Researcher: The target is a bacterial ester cyclase. The site combines a methionine-rich surface, formed by a helix and nearby loops, with a glycine-containing loop and two helical arginines. The binder is a nanobody, numbered sequentially rather than by an antibody scheme.

Target: MSAEENKVAVRRFIDEVFVKGNADAVDKLVTHDFTPHSWGTMPSGAEPLKRATRRVHAGVTDVRMKIEDMIAEDEKVAVRLTAHGTHQGEFMGLPASGKAYTISETHIFHMRDGKIAGHWRDADMLGMMQQLGALPAPKGH

Starting nanobody: QVQLVETGGGLVQPGGSLRLSCTASGFTFYPQFMTWYRQAPGKQRELVAVIMLRDGTTNYTDSVRGRFTISRDNTKNMVYLQMNSLKPEDTAVYYCNVEDSFSWGQGTQVTVSS

The predicted pose of the binder on its target:
Amino acid sequence: MSAEENKVAVRRFIDEVFVKGNADAVDKLVTHDFTPHSWGTMPSGAEPLKRATRRVHAGVTDVRMKIEDMIAEDEKVAVRLTAHGTHQGEFMGLPASGKAYTISETHIFHMRDGKIAGHWRDADMLGMMQQLGALPAPKGH
Amino acid sequence: QVQLVETGGGLVQPGGSLRLSCTASGFTFYPQFMTWYRQAPGKQRELVAVIMLRDGTTNYTDSVRGRFTISRDNTKNMVYLQMNSLKPEDTAVYYCNVEDSFSWGQGTQVTVSS
Repeated sequence: MSAEENKVAVRRFIDEVFVKGNADAVDKLVTHDFTPHSWGTMPSGAEPLKRATRRVHAGVTDVRMKIEDMIAEDEKVAVRLTAHGTHQGEFMGLPASGKAYTISETHIFHMRDGKIAGHWRDADMLGMMQQLGALPAPKGH
Repeated sequence: QVQLVETGGGLVQPGGSLRLSCTASGFTFYPQFMTWYRQAPGKQRELVAVIMLRDGTTNYTDSVRGRFTISRDNTKNMVYLQMNSLKPEDTAVYYCNVEDSFSWGQGTQVTVSS
């Protein structure tokens, strides 16, 4: 698959799965052996990703992601994005705070035959916890 | 399947110390962070401390900052919570977790009373 075709597939995955929470789209977009390399608590496979998708969207509403950069080469697609959501249900082990977050994220997708086979994610999780009020903001100098 | 085991709780007088331990297993990749939570009777679960596993960065709620220290064993999936200068308001069941896992351990009871 071309780099441009891989970008299209990743854009679709971000929109349908991450933004819209459409767990039913997962089977069309990821391989059956999908491997979440940066989420060590989630098993491999499409079904665990569907469950995680539903869980996240049960706790977070108004999800938006702005793709800031997308670079593809060979079987890899790298994405830098800004993620937004509102904590309206149980999320990260905490009851709803009603607060919104805006954080940066970097993702790497491993592509195989036009589908996502693997995924790495680095996100500002400490910043998210601070914006949700679970931890205090860092002190200035 | 993720498994979480908390130990080290107990009964202690105000001003005392305890060290909690958390063993996490059942994951294939190095998790990004581990957390301690607590839940007092009749209250919602609250986050107490977090450690980012890649670089060792820590953060705490204001109620425990300066009294509690989260740390890790760099060779194992173990995290500790050293609790000093304990107060009655620290009485709770303490839980660890790894990232946003669905699974919870049984927790370990900490009781601070005279």

Modeller: All structures and binding effects here are model predictions, not experimental findings. Each variant is compared with the reference, the best design so far.

Researcher: What comes of changing the binder's phenylalanine 27 to tyrosine and phenylalanine 102 to tryptophan?

Modeller: Computed binding goes down. In CDR1, Tyr27 loses its hold on target Thr41, while Trp102 in CDR3 keeps the contact with target Arg55. Other contacts with target His37, Thr41 and Met92 disappear. Neither change can be blamed alone.

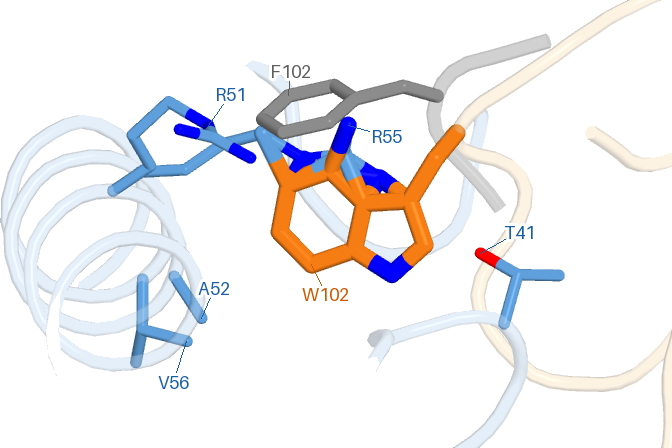
Phenylalanine 102 to tryptophan near target Arg51 and Arg55, with the old side chain gray, the new orange and the target blue. These views use one predicted model apiece and draw its polar contacts as dashes; a bond that most other predictions lack is treated as absent in the text.

Researcher: And glutamate 99 to threonine with serine 101 to tryptophan, in CDR3?

Modeller: The pair is predicted to destabilize the complex. Trp101 trades target Thr41 for Met92, Met125 and Met129 and adds hydrogen bonds. Glu99 grazed the target's Ser38 to Thr41 loop, whereas Thr99 only brushes Gly40. Contacts elsewhere with target Leu135 and Met92 are lost, so the added bulk may come at a cost.

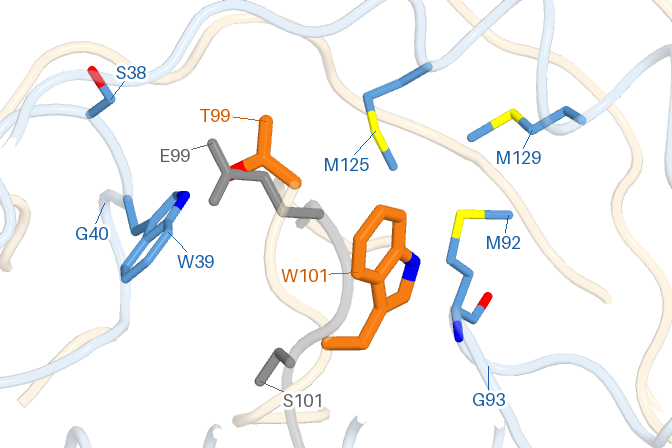
Serine 101 to tryptophan and glutamate 99 to threonine, with target Gly40, Met92, Met125 and Met129.

Researcher: What about phenylalanine 29 to tyrosine plus tyrosine 30 to asparagine, in CDR1?

Modeller: Computed binding falls. The pose shifts, with residue 29 moving from target Thr35 and His37 to Ser38 and Gly40, and binder Arg45 losing its hydrogen bond to target Gly93. Residue 30 makes no lasting contact either way.

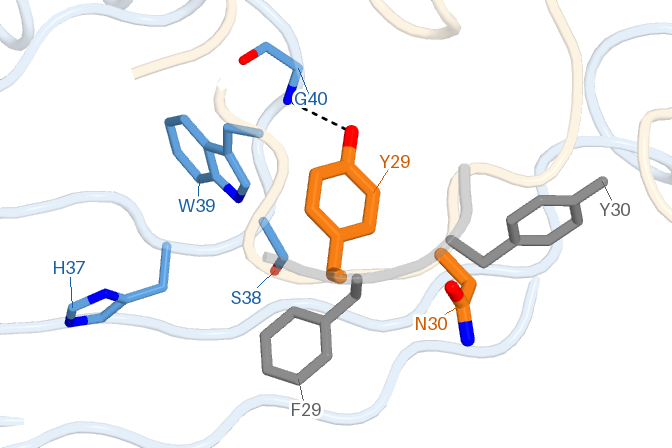
Phenylalanine 29 to tyrosine and tyrosine 30 to asparagine near target His37 to Gly40, with the old binder laid onto the new pose.

Researcher: And phenylalanine 102 to glutamate?

Modeller: That is predicted to stabilize the complex, and it becomes the reference. The ring simply lay against target Arg55. Glutamate keeps that contact and forms salt bridges with both Arg51 and Arg55, so complementary charge probably helps. Binder Glu99 also gains hydrogen bonds to target Gly40 and Thr41.

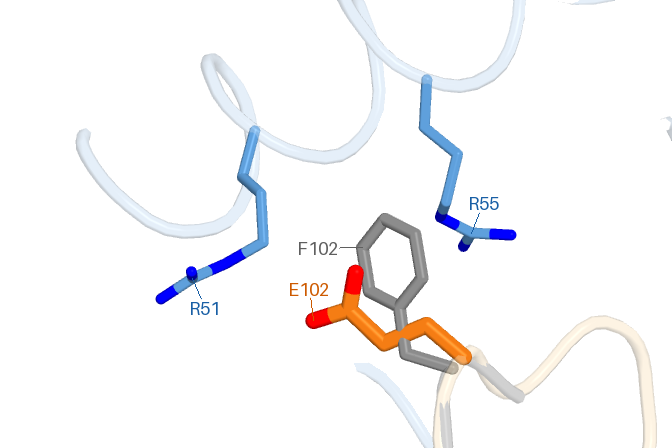
Phenylalanine 102 to glutamate, with target Arg51 and Arg55.

Researcher: What does aspartate 100 to phenylalanine do?

Modeller: Computed binding holds about level, so the reference stays. This CDR3 residue keeps its backbone hydrogen bond to target Arg55, and the ring reaches Met92, Met125 and Met129. The contacts don't explain why that brings no gain.

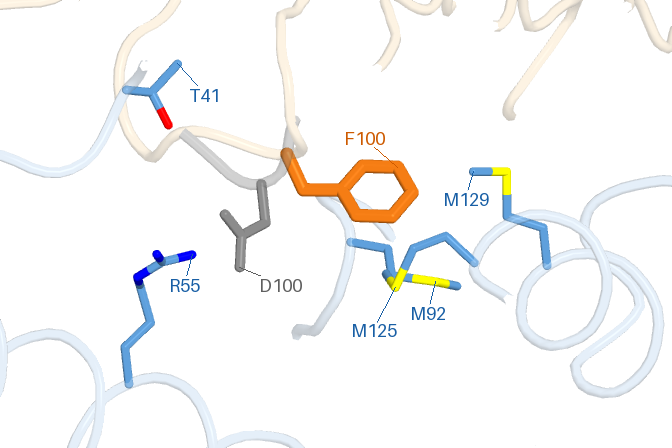
Aspartate 100 to phenylalanine, with target Arg55, Met92, Met125 and Met129.

Researcher: How about phenylalanine 29 to tyrosine with phenylalanine 33 to tyrosine?

Modeller: Predicted stability is about the same. Tyr29 keeps target His37 and exchanges Thr35 and Pro36 for Gly40. Tyr33, also in CDR1, lets go of target Met92 but still rests against Met125 and Met129.

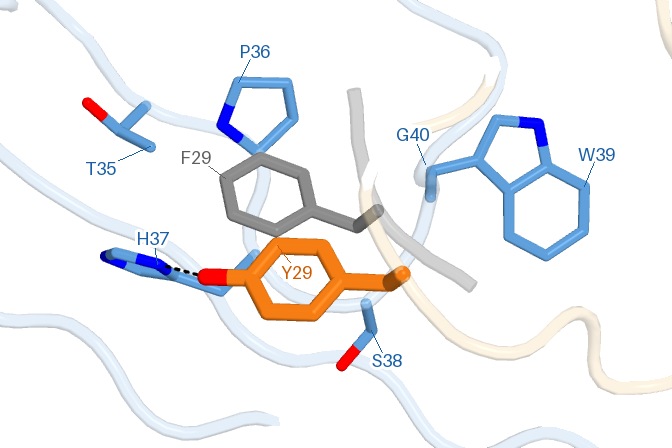
Phenylalanine 29 to tyrosine, beside target Thr35 to Gly40.

Researcher: And phenylalanine 29 to tyrosine with glycine 56 to asparagine?

Modeller: Computed binding is essentially unchanged. Here Tyr29 retains target Thr35, Pro36 and His37, and residue 56 in CDR2 has no stable contact before or after.

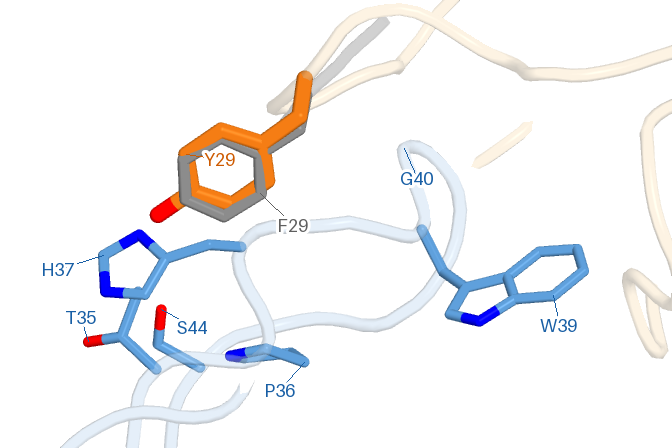
Phenylalanine 29 to tyrosine, with target Thr35, Pro36 and His37.

Researcher: What happens with phenylalanine 33 to serine?

Modeller: It is predicted to destabilize the complex. Serine loses the ring's contacts with target Met92, Met125 and Met129, and binder Glu99 loses its hydrogen bonds to target Gly40 and Thr41. Flexible, nonpolar methionines fit well around aromatic rings, and serine is probably too small and polar to substitute.

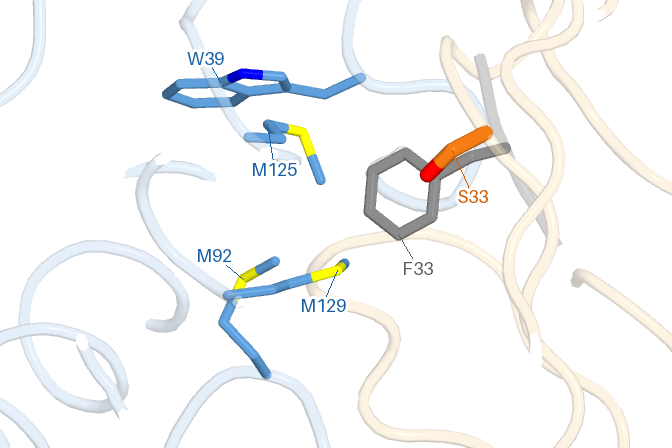
Phenylalanine 33 to serine, with target Met92, Met125 and Met129.

Researcher: And phenylalanine 33 to tyrosine alone?

Modeller: Computed binding stays about where it was. Target Met92 drops out of contact, but Met125 and Met129 remain, which suggests that either ring covers enough of this patch.

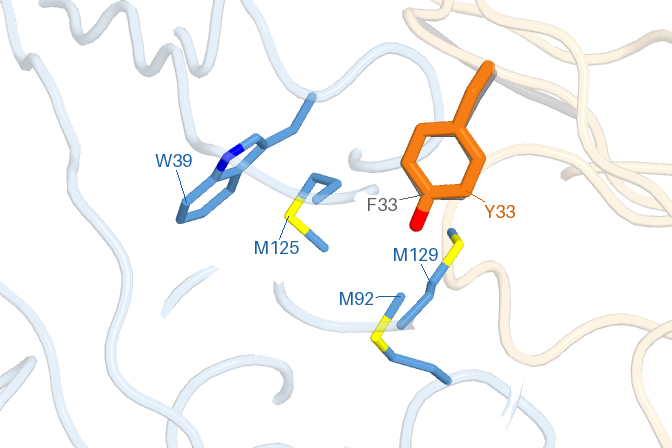
Phenylalanine 33 to tyrosine, with target Met92, Met125 and Met129.

Researcher: Suppose glutamine 32 to glutamate accompanies phenylalanine 33 to tyrosine?

Modeller: The prediction shows no real difference. Gln32 hydrogen bonds to the target backbone at Ser38 and Arg121, while Glu32 gives that up and sits near the like charge of target Asp122. Tyr33 behaves as before. These contacts look unfavorable and don't account for the even result.

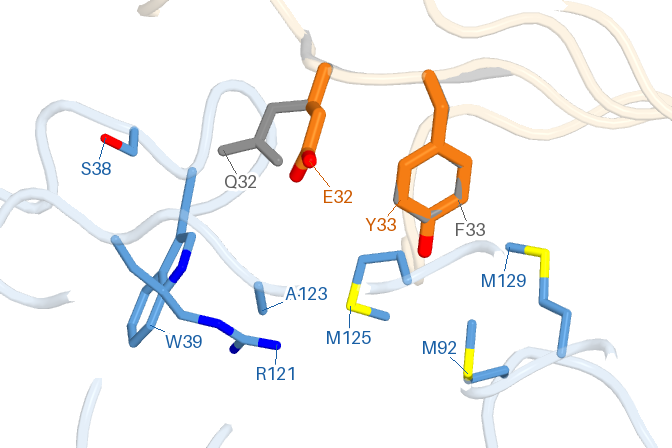
Glutamine 32 to glutamate and phenylalanine 33 to tyrosine, with target Ser38, Arg121, Met125 and Met129.

Researcher: What about phenylalanine 27 to tyrosine by itself?

Modeller: Computed binding holds steady. Both rings lie against target Gly40 and Thr41. That casts suspicion on Trp102 in the earlier pairing, though the reference has since changed.

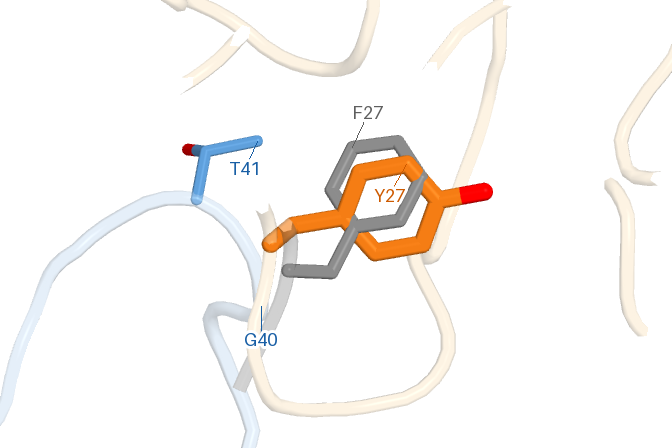
Phenylalanine 27 to tyrosine, with target Gly40 and Thr41.

Researcher: And asparagine 59 to phenylalanine, in CDR2?

Modeller: Computed binding goes down. The ring touches the same target residues as asparagine, Leu126 and Leu135, while binder Val50 loses target Met129. The larger side chain may disturb the neighboring fit without reaching anything new.

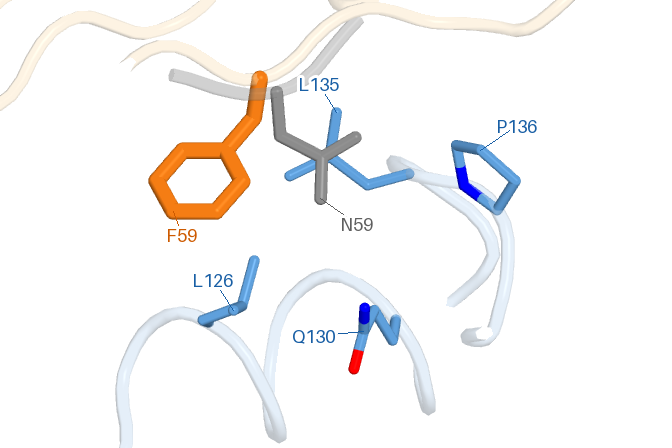
Asparagine 59 to phenylalanine, with target Leu126 and Leu135.

Researcher: What follows from tyrosine 30 to asparagine with methionine 52 to phenylalanine?

Modeller: Computed binding goes up, and both changes join Glu102 in the reference. Met52 in CDR2 had no lasting contact, but Phe52 settles against target Met125 and Leu126. Asn30 only skims target Gly40. The new hydrophobic contact is a plausible cause, although no variant isolates it.

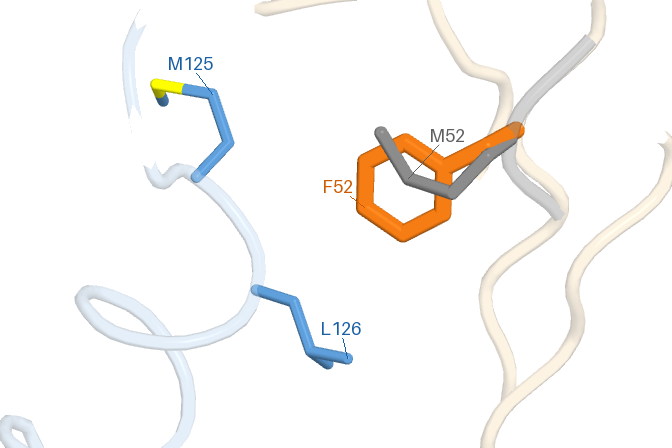
Methionine 52 to phenylalanine, with target Met125 and Leu126.

Researcher: And phenylalanine 52 to tryptophan with glutamate 102 to tyrosine?

Modeller: Together they leave predicted stability about level, and the reference stays. Trp52 adds target Met129 to its contacts. Tyr102 gives up the salt bridges, but still touches target Arg55 and hydrogen bonds to its backbone. A gain may offset a loss, or both changes may be tolerated.

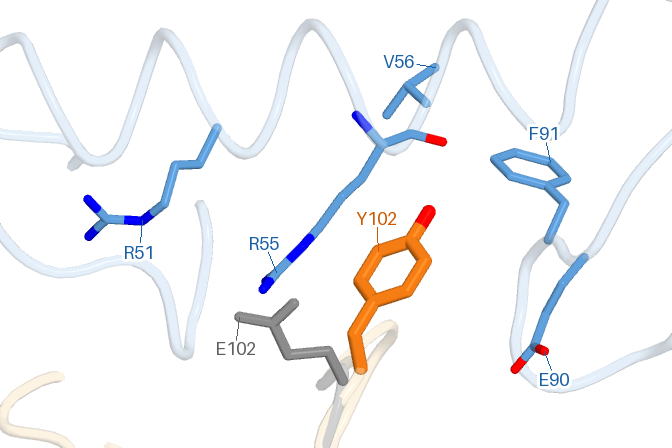
Glutamate 102 to tyrosine, with target Arg51 and Arg55.

Researcher: How does phenylalanine 29 to serine fare?

Modeller: Computed binding is much the same. The contacts with target Thr35, Pro36 and Gly40 give way to a hydrogen bond with the His37 backbone, so this ring appears dispensable.

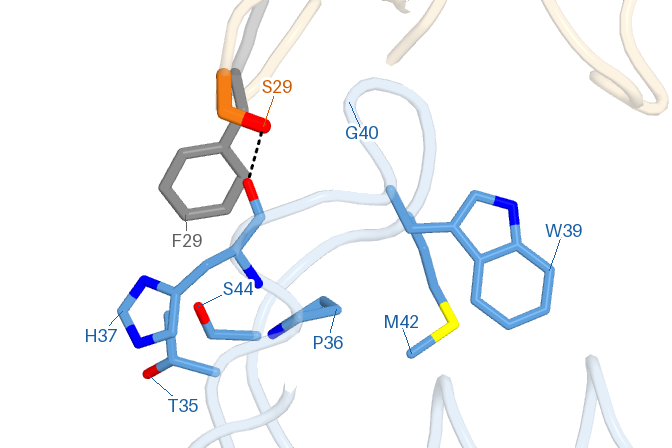
Phenylalanine 29 to serine, with target Thr35, Pro36, His37 and Gly40.

Researcher: Which design is best overall?

Modeller: The one carrying tyrosine 30 to asparagine, methionine 52 to phenylalanine and phenylalanine 102 to glutamate. Its computed binding is far above the start's, and its interface is predicted with confidence.

Final nanobody: QVQLVETGGGLVQPGGSLRLSCTASGFTFNPQFMTWYRQAPGKQRELVAVIFLRDGTTNYTDSVRGRFTISRDNTKNMVYLQMNSLKPEDTAVYYCNVEDSESWGQGTQVTVSS

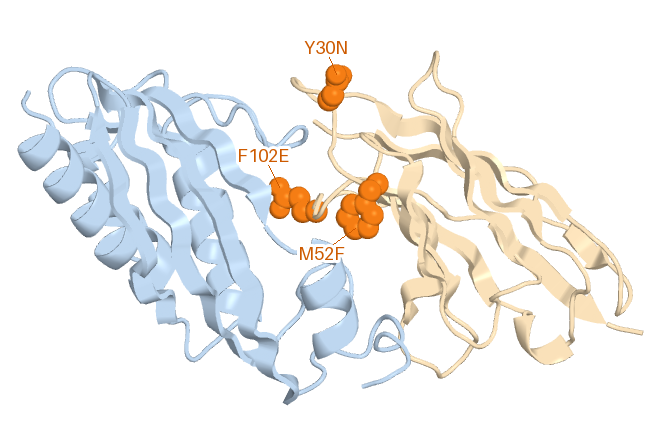
The final complex, with the target pale blue, the binder pale orange and the changed side chains as orange spheres.

Researcher: So what does this target want from a binder?

Modeller: The predictions favor aromatic rings at binder positions 33 and 52, over the target's hydrophobic patch around Met125, and glutamate at 102, facing target Arg51 and Arg55. Tyrosine at 102 does about as well when paired with Trp52. Binder Glu99 hydrogen bonds to target Gly40 and Thr41, while framework Tyr37, Arg45 and Leu47, never varied, contact the target around Gly93 and Leu135.

Binder positions 27 and 29 look more forgiving. The predictions argue against serine at 33, phenylalanine at 59, and the pairings of Thr99 with Trp101, Tyr27 with Trp102, and Tyr29 with Asn30. Extra hydrophobic bulk alone does not reliably raise computed binding, and where it sits seems to matter more.